# Designing a minibinder against a WhiB family regulator: aromatic rings among arginines

The difficulty with this site is that it asks for two kinds of chemistry at once. Exposed aromatic and aliphatic side chains call for a greasy partner, but arginines sit among them, with a few acidic residues nearby. A binder has to bury the first group without mishandling the charges of the second.

The target is a WhiB family transcriptional regulator from Scardovia wiggsiae, and the binder is an 81-residue minibinder. All structures and effects here were computed from modelled interfaces; none was measured in an experiment.

Target sequence: MTSFRKTSAVRGKGSSVMAWQEAARCRGLSARRADELFFAERPTRSGTAQAVLFCHQCPVRCECAALGLAYSFEQGIFGGLPFYARKALRVLFYERVEVDHRAFERAAVRDRFVAFRDFIDKDPEVLVEAVVKGREDAHAAQRRRQATQPVQRVSRVPVGESVPMGAQGILF

Starting binder sequence: MKTYEEIFEVEVNGKTYRVEISYSGKMSMIRNAFRAVDKLAKRNNLSDDDAFEIMYLIIKKTKKPGGESVKIKDKNKIKEQ

This is the structural model for those sequences.
């Protein structure tokens, strides 16, 4: 048993692209509830954790995560993965799967979906790894940004008290 | 609550398809788009590859007012002319 194609269910004409989505746990939610849970405009740690736990119980969470990767969604939680985690999962994929990055990123979207899904199915723990790595990568990026930007500054408008001494345009 | 309606015309393999989506937020947009494409694919006996591509084109077009979210890496399939 070698090719992921050989283990696929029979694919006939008219097969539904949405077939696995019929089993998605979030189908039981109203659109409003799903937006609040998975597409919160201002995500909180608690709300994100709630969405992750909800998706963990989804029988098709691996397919959902693969969908988020294949279509390159930059918002929302797919398969329990917010975008920062999906970015990390893509890195893990390229570290562990032998593919030409350029050729793969130019492949048909279904082929990318299948490859991502198969990668996740082989080791679903990679979803947990992606969240952990994604948080670490986000924290590291934030530290780099802070290291290159001054501590918050008041406006240098002559609010009267911007420091003309110059040199700095910094206020205390 | 605000509801949006959009009609997408996408061309795949020389044939044009119309997909109409009503939505109120991003999740409903995605869910309704996938549902509409699923119905379209069943009705027209489209392959999985074609259905995935139609959905890709819809996602690309729907992001028009909300900014950029998907980088175009797959330019092989026929899109809008």
């Amino acid at each position: 048993m070698t090719s992921f194609r050989k283990t696929s269910a029979v694919r006939g004409k008219g097969s539904s692209v949405m077939a696995w989505q019929e089993a998605a746990r979030c189908r039981g939610l109203s659109a409003r509830r799903a937006d609040e849970l998975f597409f919160a405009e201002r995500p909180t740690r608690s709300g994100t954790a709630q969405a992750v736990l909800f998706c963990h119980q989804c029988p098709v969470r691996c397919e959902c995560a693969a969908l988020g990767l294949a279509y390159s969604f930059e918002q929302g939680i797919f398969g329990g993965l917010p975008f920062y985690a999906r970015k990390a999962l893509r890195v893990l994929f390229y570290e562990r799967v032998e593919v030409d990055h350029r050729a793969f990123e130019r492949a048909a979207v279904r082929d990318r979906f299948v490859a991502f899904r198969d990668f996740i199915d082989k080791d679903p723990e990679v979803l947990v790894e992606a969240v952990v790595k994604g948080r670490e990568d986000a924290h590291a990026a934030q530290r780099r940004r802070q290291a290159t930007q001054p501590v918050q500054r008041v406006s240098r408008v002559p609010v009267g008290e911007s420091v003309p001494m110059g040199a700095q345009g910094i206020l205390f | 609550m605000k509801t949006y309606e959009e009609i997408f015309e996408v061309e795949v393999n020389g044939k044009t398809y119309r997909v109409e989506i009503s939505y109120s937020g991003k999740m409903s947009m995605i869910r309704n788009a996938f549902r509409a494409v699923d119905k379209l694919a069943k009705r027209n006996n489209l392959s999985d590859d074609d259905a995935f591509e139609i959905m890709y084109l819809i996602i690309k077009k729907t992001k028009k007012p909300g900014g950029e979210s998907v980088k175009i890496k797959d330019k092989n399939k026929i899109k809008e002319q």

In the starting model, the binder used two helices. Helix 1 placed M27, I30 and F34 against target residues such as F39, F73 and Y71. Helix 2 placed F52 among V17, Y71, V109, R110 and F113, with D48 paired to R110. Each mutant below was built on the best design so far and compared with it.

## The faces of helix 1 and helix 2

The first mutant combined D38L, near the end of helix 1, with F52K, in the middle of helix 2. The predicted effect was strongly negative, and the model gave no dependable placement for either new side chain. Before, D38 hydrogen-bonded to the target's S16, and F52 filled the pocket described above. A likely reason is that F52K put a positive charge beside R110 where an aromatic ring had been, though the two mutations were not separated.

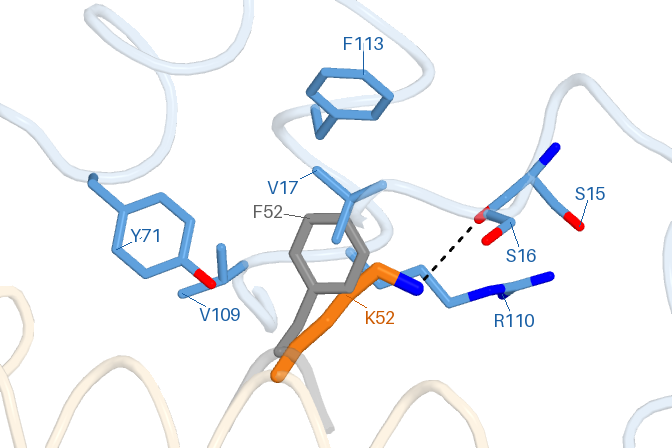
Close-up of F52K, with the old side chain in gray, the new one in orange and target residues including V17, Y71, R110 and F113 in blue. Each close-up shows one of several predicted models, with close polar atoms joined by dashes; the text follows the consensus of the predictions, so the two can differ.

The next mutant carried S28L alone, on helix 1. It was predicted to stabilize the complex by a large margin, and became the best design so far. S28 had made little contact with the target's A31 and D35, while L28 lay against A31. The binder also shifted, and its R35 gained a salt bridge with E22. The larger nonpolar side chain probably suited A31 better than serine did, but the shift may have contributed as much.

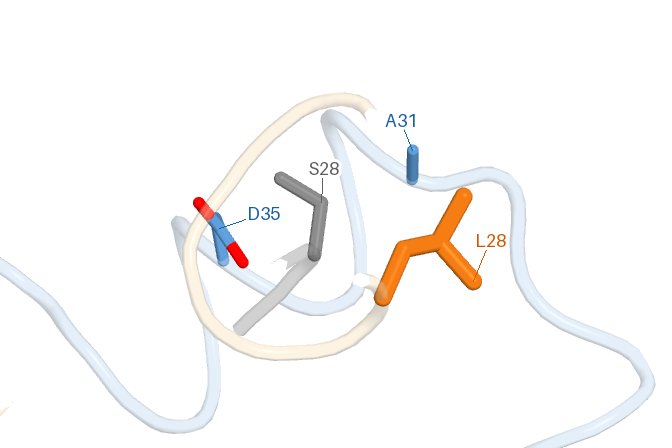
Close-up of S28L beside the target's A31 and D35.

R35V, on helix 1, was then tested with S69D, in the loop after helix 2. This pair was predicted to destabilize the complex, so neither was kept. V35 had no lasting contact with the target, whereas R35 had paired with E22 despite lying near the like-charged R27. Residue 69 stayed at the margin of the target's Q75 either way. Losing the charge pair with E22 is the likeliest explanation.

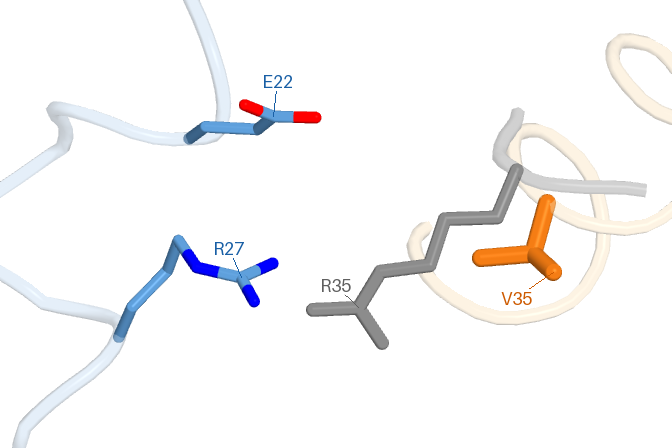
Close-up of R35V, with the target's E22 and R27.

## The end of helix 2 and the C-terminal tail

I59E, near the end of helix 2, was paired with K75Q in the tail. The predicted effect was strongly negative. I59 had packed against the target's Y71 and F73, and E59 kept only F73. K75Q removed a positive charge close to R112. The binder moved, D49 gained a salt bridge with R110, and the R35 pair with E22 was lost. A charged carboxylate is probably a poor substitute for isoleucine beside aromatic rings.

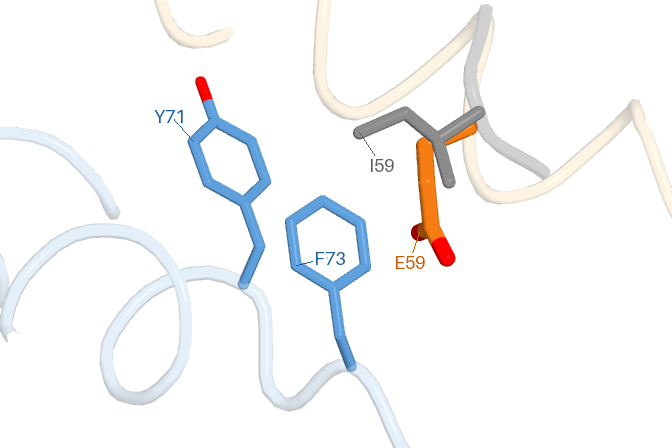
Close-up of I59E, with the target's Y71 and F73.

I72T and D74S both changed the tail. Together they were predicted to destabilize the complex, and the best design so far stayed as it was. I72 had rested on the target's F73, but T72 made no steady contact. Residue 74 had none before or after. The pose shifted as well, costing I30 its contact with F78. The smaller, more polar threonine was probably less able to hold on to F73.

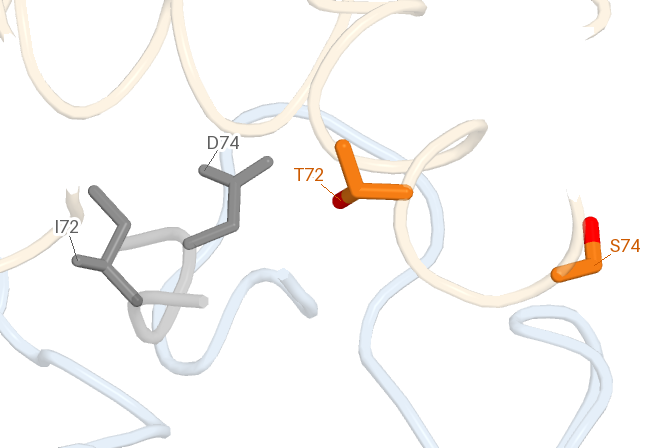
Close-up of I72T and D74S, with the old binder laid onto the new pose and no target residue close enough to be drawn.

## The start of helix 2 and the inner face of helix 1

D48W and A51K fell one helical turn apart at the start of helix 2. The predicted effect was strongly negative, and no trustworthy position emerged for either side chain. D48 had packed on the target's R110 and formed a salt bridge with it, while A51 sat at the edge of M18. Tryptophan cannot supply the negative charge that paired with R110, which may be part of the reason. The share due to A51K is unknown.

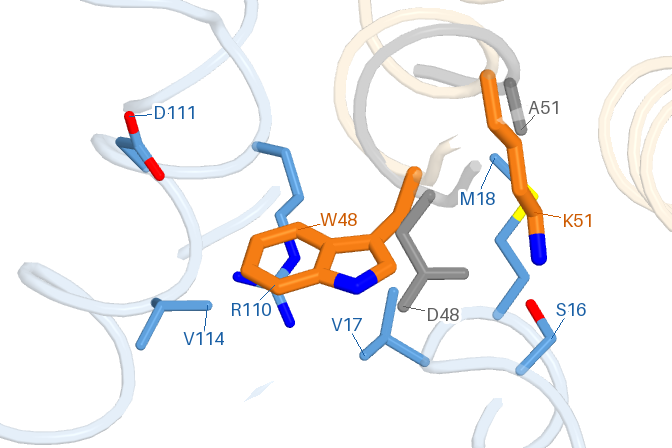
Close-up of D48W and A51K, with the variant laid onto the earlier design's pose near target residues including V17, M18 and R110.

M27L and F34L came together on helix 1. The predicted effect was positive, and both mutations were carried forward. L27 kept the contacts of M27 with the target's A34, F38 and F39 and the backbone hydrogen bond to D35, and it added C26. L34 gave up Y71 but gained W20, while keeping M18, Q21 and L67. Leucine appears to suit both nonpolar surroundings, though the mutant cannot say which change mattered more.

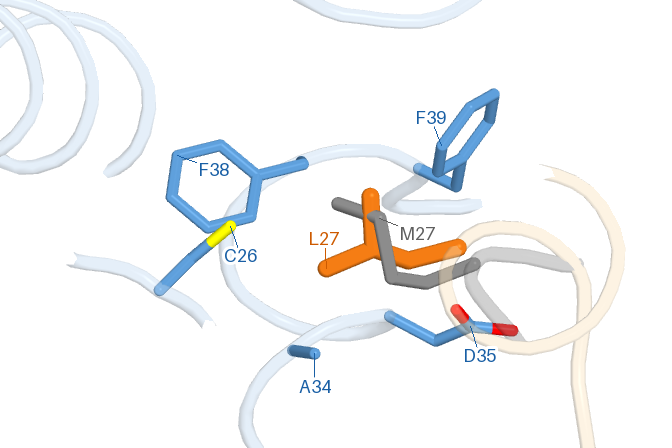
Close-up of M27L, with target residues including C26, A34, F38 and F39.

D49S, on helix 2, was tested alone. Its predicted effect was neutral, and the mutation was not adopted. D49 had formed a salt bridge with the target's R110, but it also lay near the like-charged D111. S49 only grazed A108 and R110. Losing an attraction and a repulsion together may explain why so little changed.

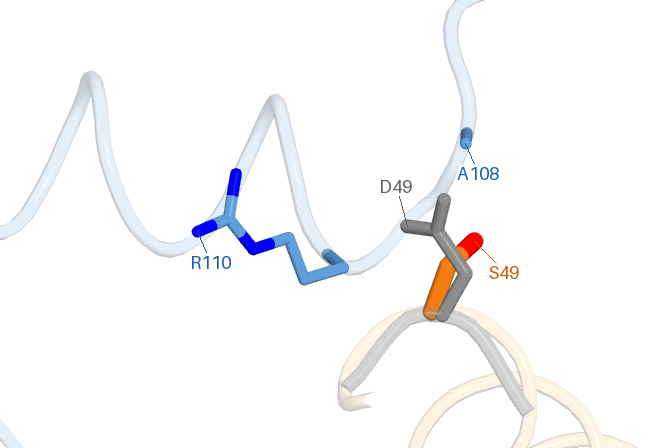
Close-up of D49S, with the target's A108 and R110.

N32D, on helix 1, was also a single mutation. It was predicted to destabilize the complex strongly. Residue 32 had no steady contact with the target in either form. Elsewhere, L28 regained A31, D38 lost A19, and the binder's R31 came close to the target's R27, two positive charges together. These small changes do not account for so large an effect.

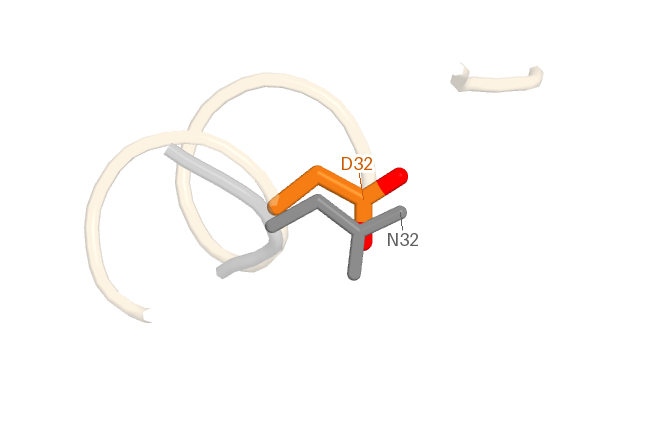
Close-up of N32D, with no target residue close enough to be drawn.

## Across both helices and the tail

The next mutant joined F52Y and I59F on helix 2 with K73N and I78L in the tail. It was predicted to destabilize the complex. Y52 kept V17, M18, R110, F113 and the backbone hydrogen bond to Y71, but lost its packing on Y71 and V109. F59 still covered Y71 and F73. N73 lost the contacts of K73 with the target's S72 and E74, and residue 78 touched nothing throughout. The added hydroxyl of Y52 may have sat poorly in a largely nonpolar pocket, but four mutations came together.

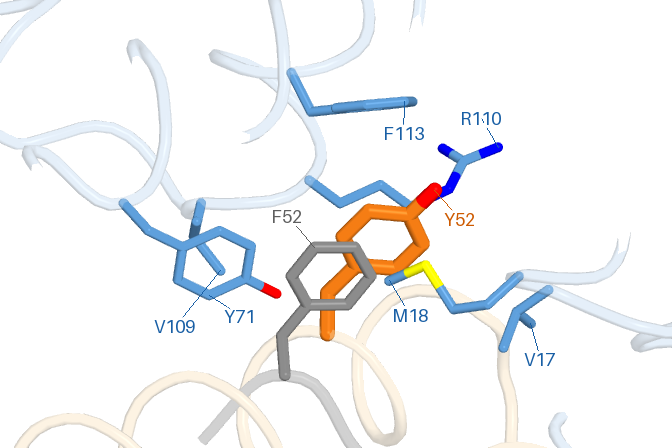
Close-up of F52Y, with target residues including V17, Y71, V109 and F113.

D38Y, on helix 1, was combined with I72V in the tail. The predicted effect was strongly negative, and the model could not place the new side chains reliably. D38 had packed on the target's M18 and A19, and I72 had brushed the stretch from Y71 to E74. Tyrosine is much larger than aspartate, so crowding near M18 and A19 is a plausible cause, but not an isolated one.

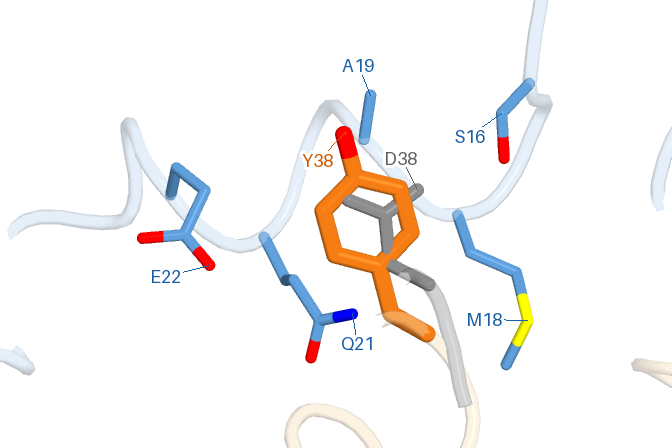
Close-up of D38Y, with target residues including S16, M18 and A19.

R31L on helix 1 was then joined by D49S, M55H and I59Q on helix 2. The combination was predicted to stabilize the complex, and all four mutations were carried forward. R31 had bonded to the backbone of C26 and packed on C26 and R27. L31 packed on R27, with a backbone hydrogen bond to it. S49 again gave up the salt bridge with R110. H55 lost M18 but gained a hydrogen bond to Y71, and Q59 still covered Y71 and F73. N32 now hydrogen-bonded to R27. Taking a positive charge away from R27 may have helped, but the gain belongs to the group.

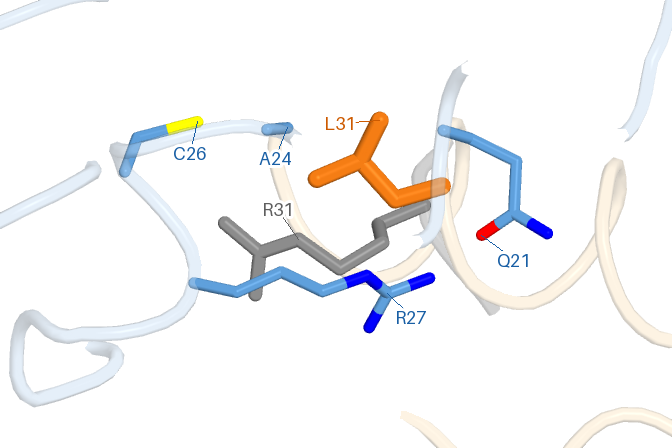
Close-up of R31L, with target residues including C26 and R27.

## From the N-terminus to the loop after helix 2

M1E and G25R, both in loops, were tested with L27V on helix 1 and A51L on helix 2. The predicted effect was strongly negative. E1 formed a salt bridge with the target's R32, but R25 brought a positive charge close to that same residue. V27 lost C26 and F38, and L51 lost the contact of A51 with M18. L31 and N32 also let go of R27. The shorter V27 probably filled its pocket less well, although any of the four could have contributed.

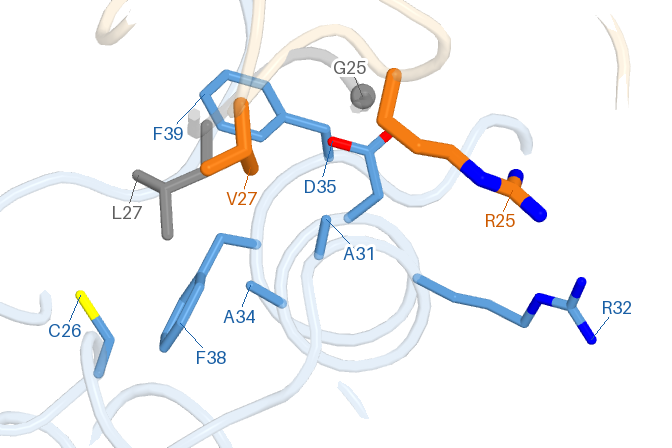
Close-up of L27V and G25R, with target residues including A31, R32, D35 and F38.

G25D, L31E, R35K and Y56F formed the next mutant. It was predicted to destabilize the complex strongly, and no reliable placement was found for the new side chains. Before, G25 lay near the target's D35, L31 packed on R27, R35 paired with E22, and Y56 packed on Y71 and V109. G25D would bring a negative charge towards D35, one possible cause among several.

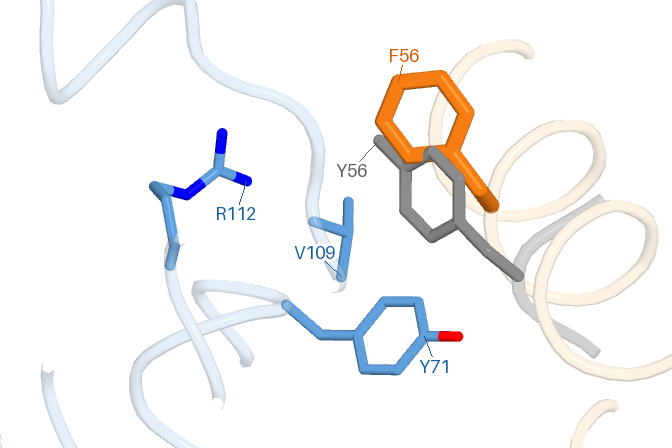
Close-up of Y56F, with the target's Y71, V109 and R112.

E68D, in the loop after helix 2, was tested alone. The predicted effect was negligible, and the best design so far was left unchanged. Neither E68 nor D68 made steady contact with the target, and the negative charge was the same, which fits the result.

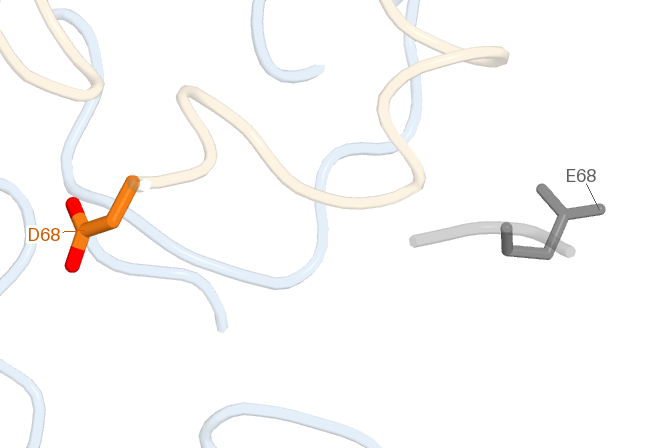
Close-up of E68D, with the old binder laid onto the new pose and no target residue close enough to be drawn.

L31T, S49D, Q59F and E68Q were combined last. The predicted effect was strongly negative. T31 lost R27 and only skimmed Q21. D49 restored the salt bridge with R110, yet that did not rescue the mutant. F59 kept F73 but lost Y71, and Q68 touched nothing. N32 also lost its hydrogen bond to R27. The smaller T31 probably covered R27 less well than leucine, but the mutations were not separated.

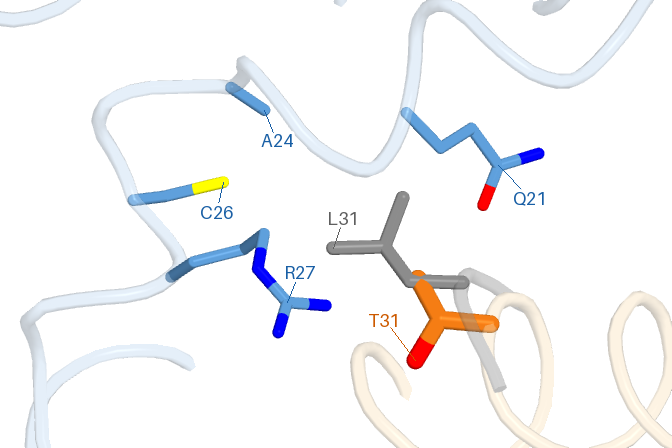
Close-up of L31T, with target residues including Q21, C26 and R27.

The overall best was therefore the mutant that introduced R31L, D49S, M55H and I59Q on top of S28L, M27L and F34L. It was predicted to be far better than the starting design.

Final binder sequence: MKTYEEIFEVEVNGKTYRVEISYSGKLLMILNALRAVDKLAKRNNLSDSDAFEIHYLIQKKTKKPGGESVKIKDKNKIKEQ

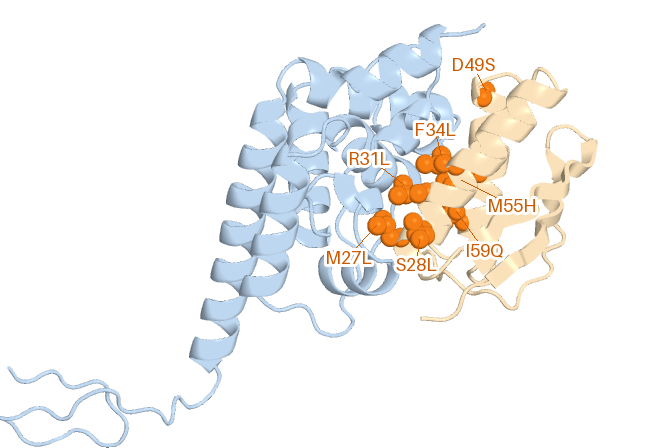
The whole final complex, with the target in pale blue, the binder in pale orange and the side chains that differ from the start as orange spheres.

## What this target wants from a binder

The predictions favor a nonpolar core on both helices. On helix 1, leucine is favored at 27, against C26, A34, F38 and F39, and at 34, against M18 and W20. On helix 2, phenylalanine is favored at 52; lysine and tyrosine there both appeared in mutants that lost ground. L28 has the clearest support, having been tested alone, although its contact with A31 did not persist in the final model.

Charge needs placing with care. The predictions favor keeping R35 opposite E22 and avoiding new positive charge near R27, R32 and R110. D48 is worth keeping, while D49 seems dispensable, since D49S alone changed little. Leucine at 31 looks better than threonine or glutamate, but only from grouped mutations. N32 should stay, as N32D alone was costly for reasons the contacts do not show.

Near Y71 and F73, Q59 and H55 belonged to the best combination, whereas E59 appeared in a strongly negative one. The predictions also favor leaving G25, D38 and A51 alone, because every replacement tried there came in a mutant that fared worse, though never by itself.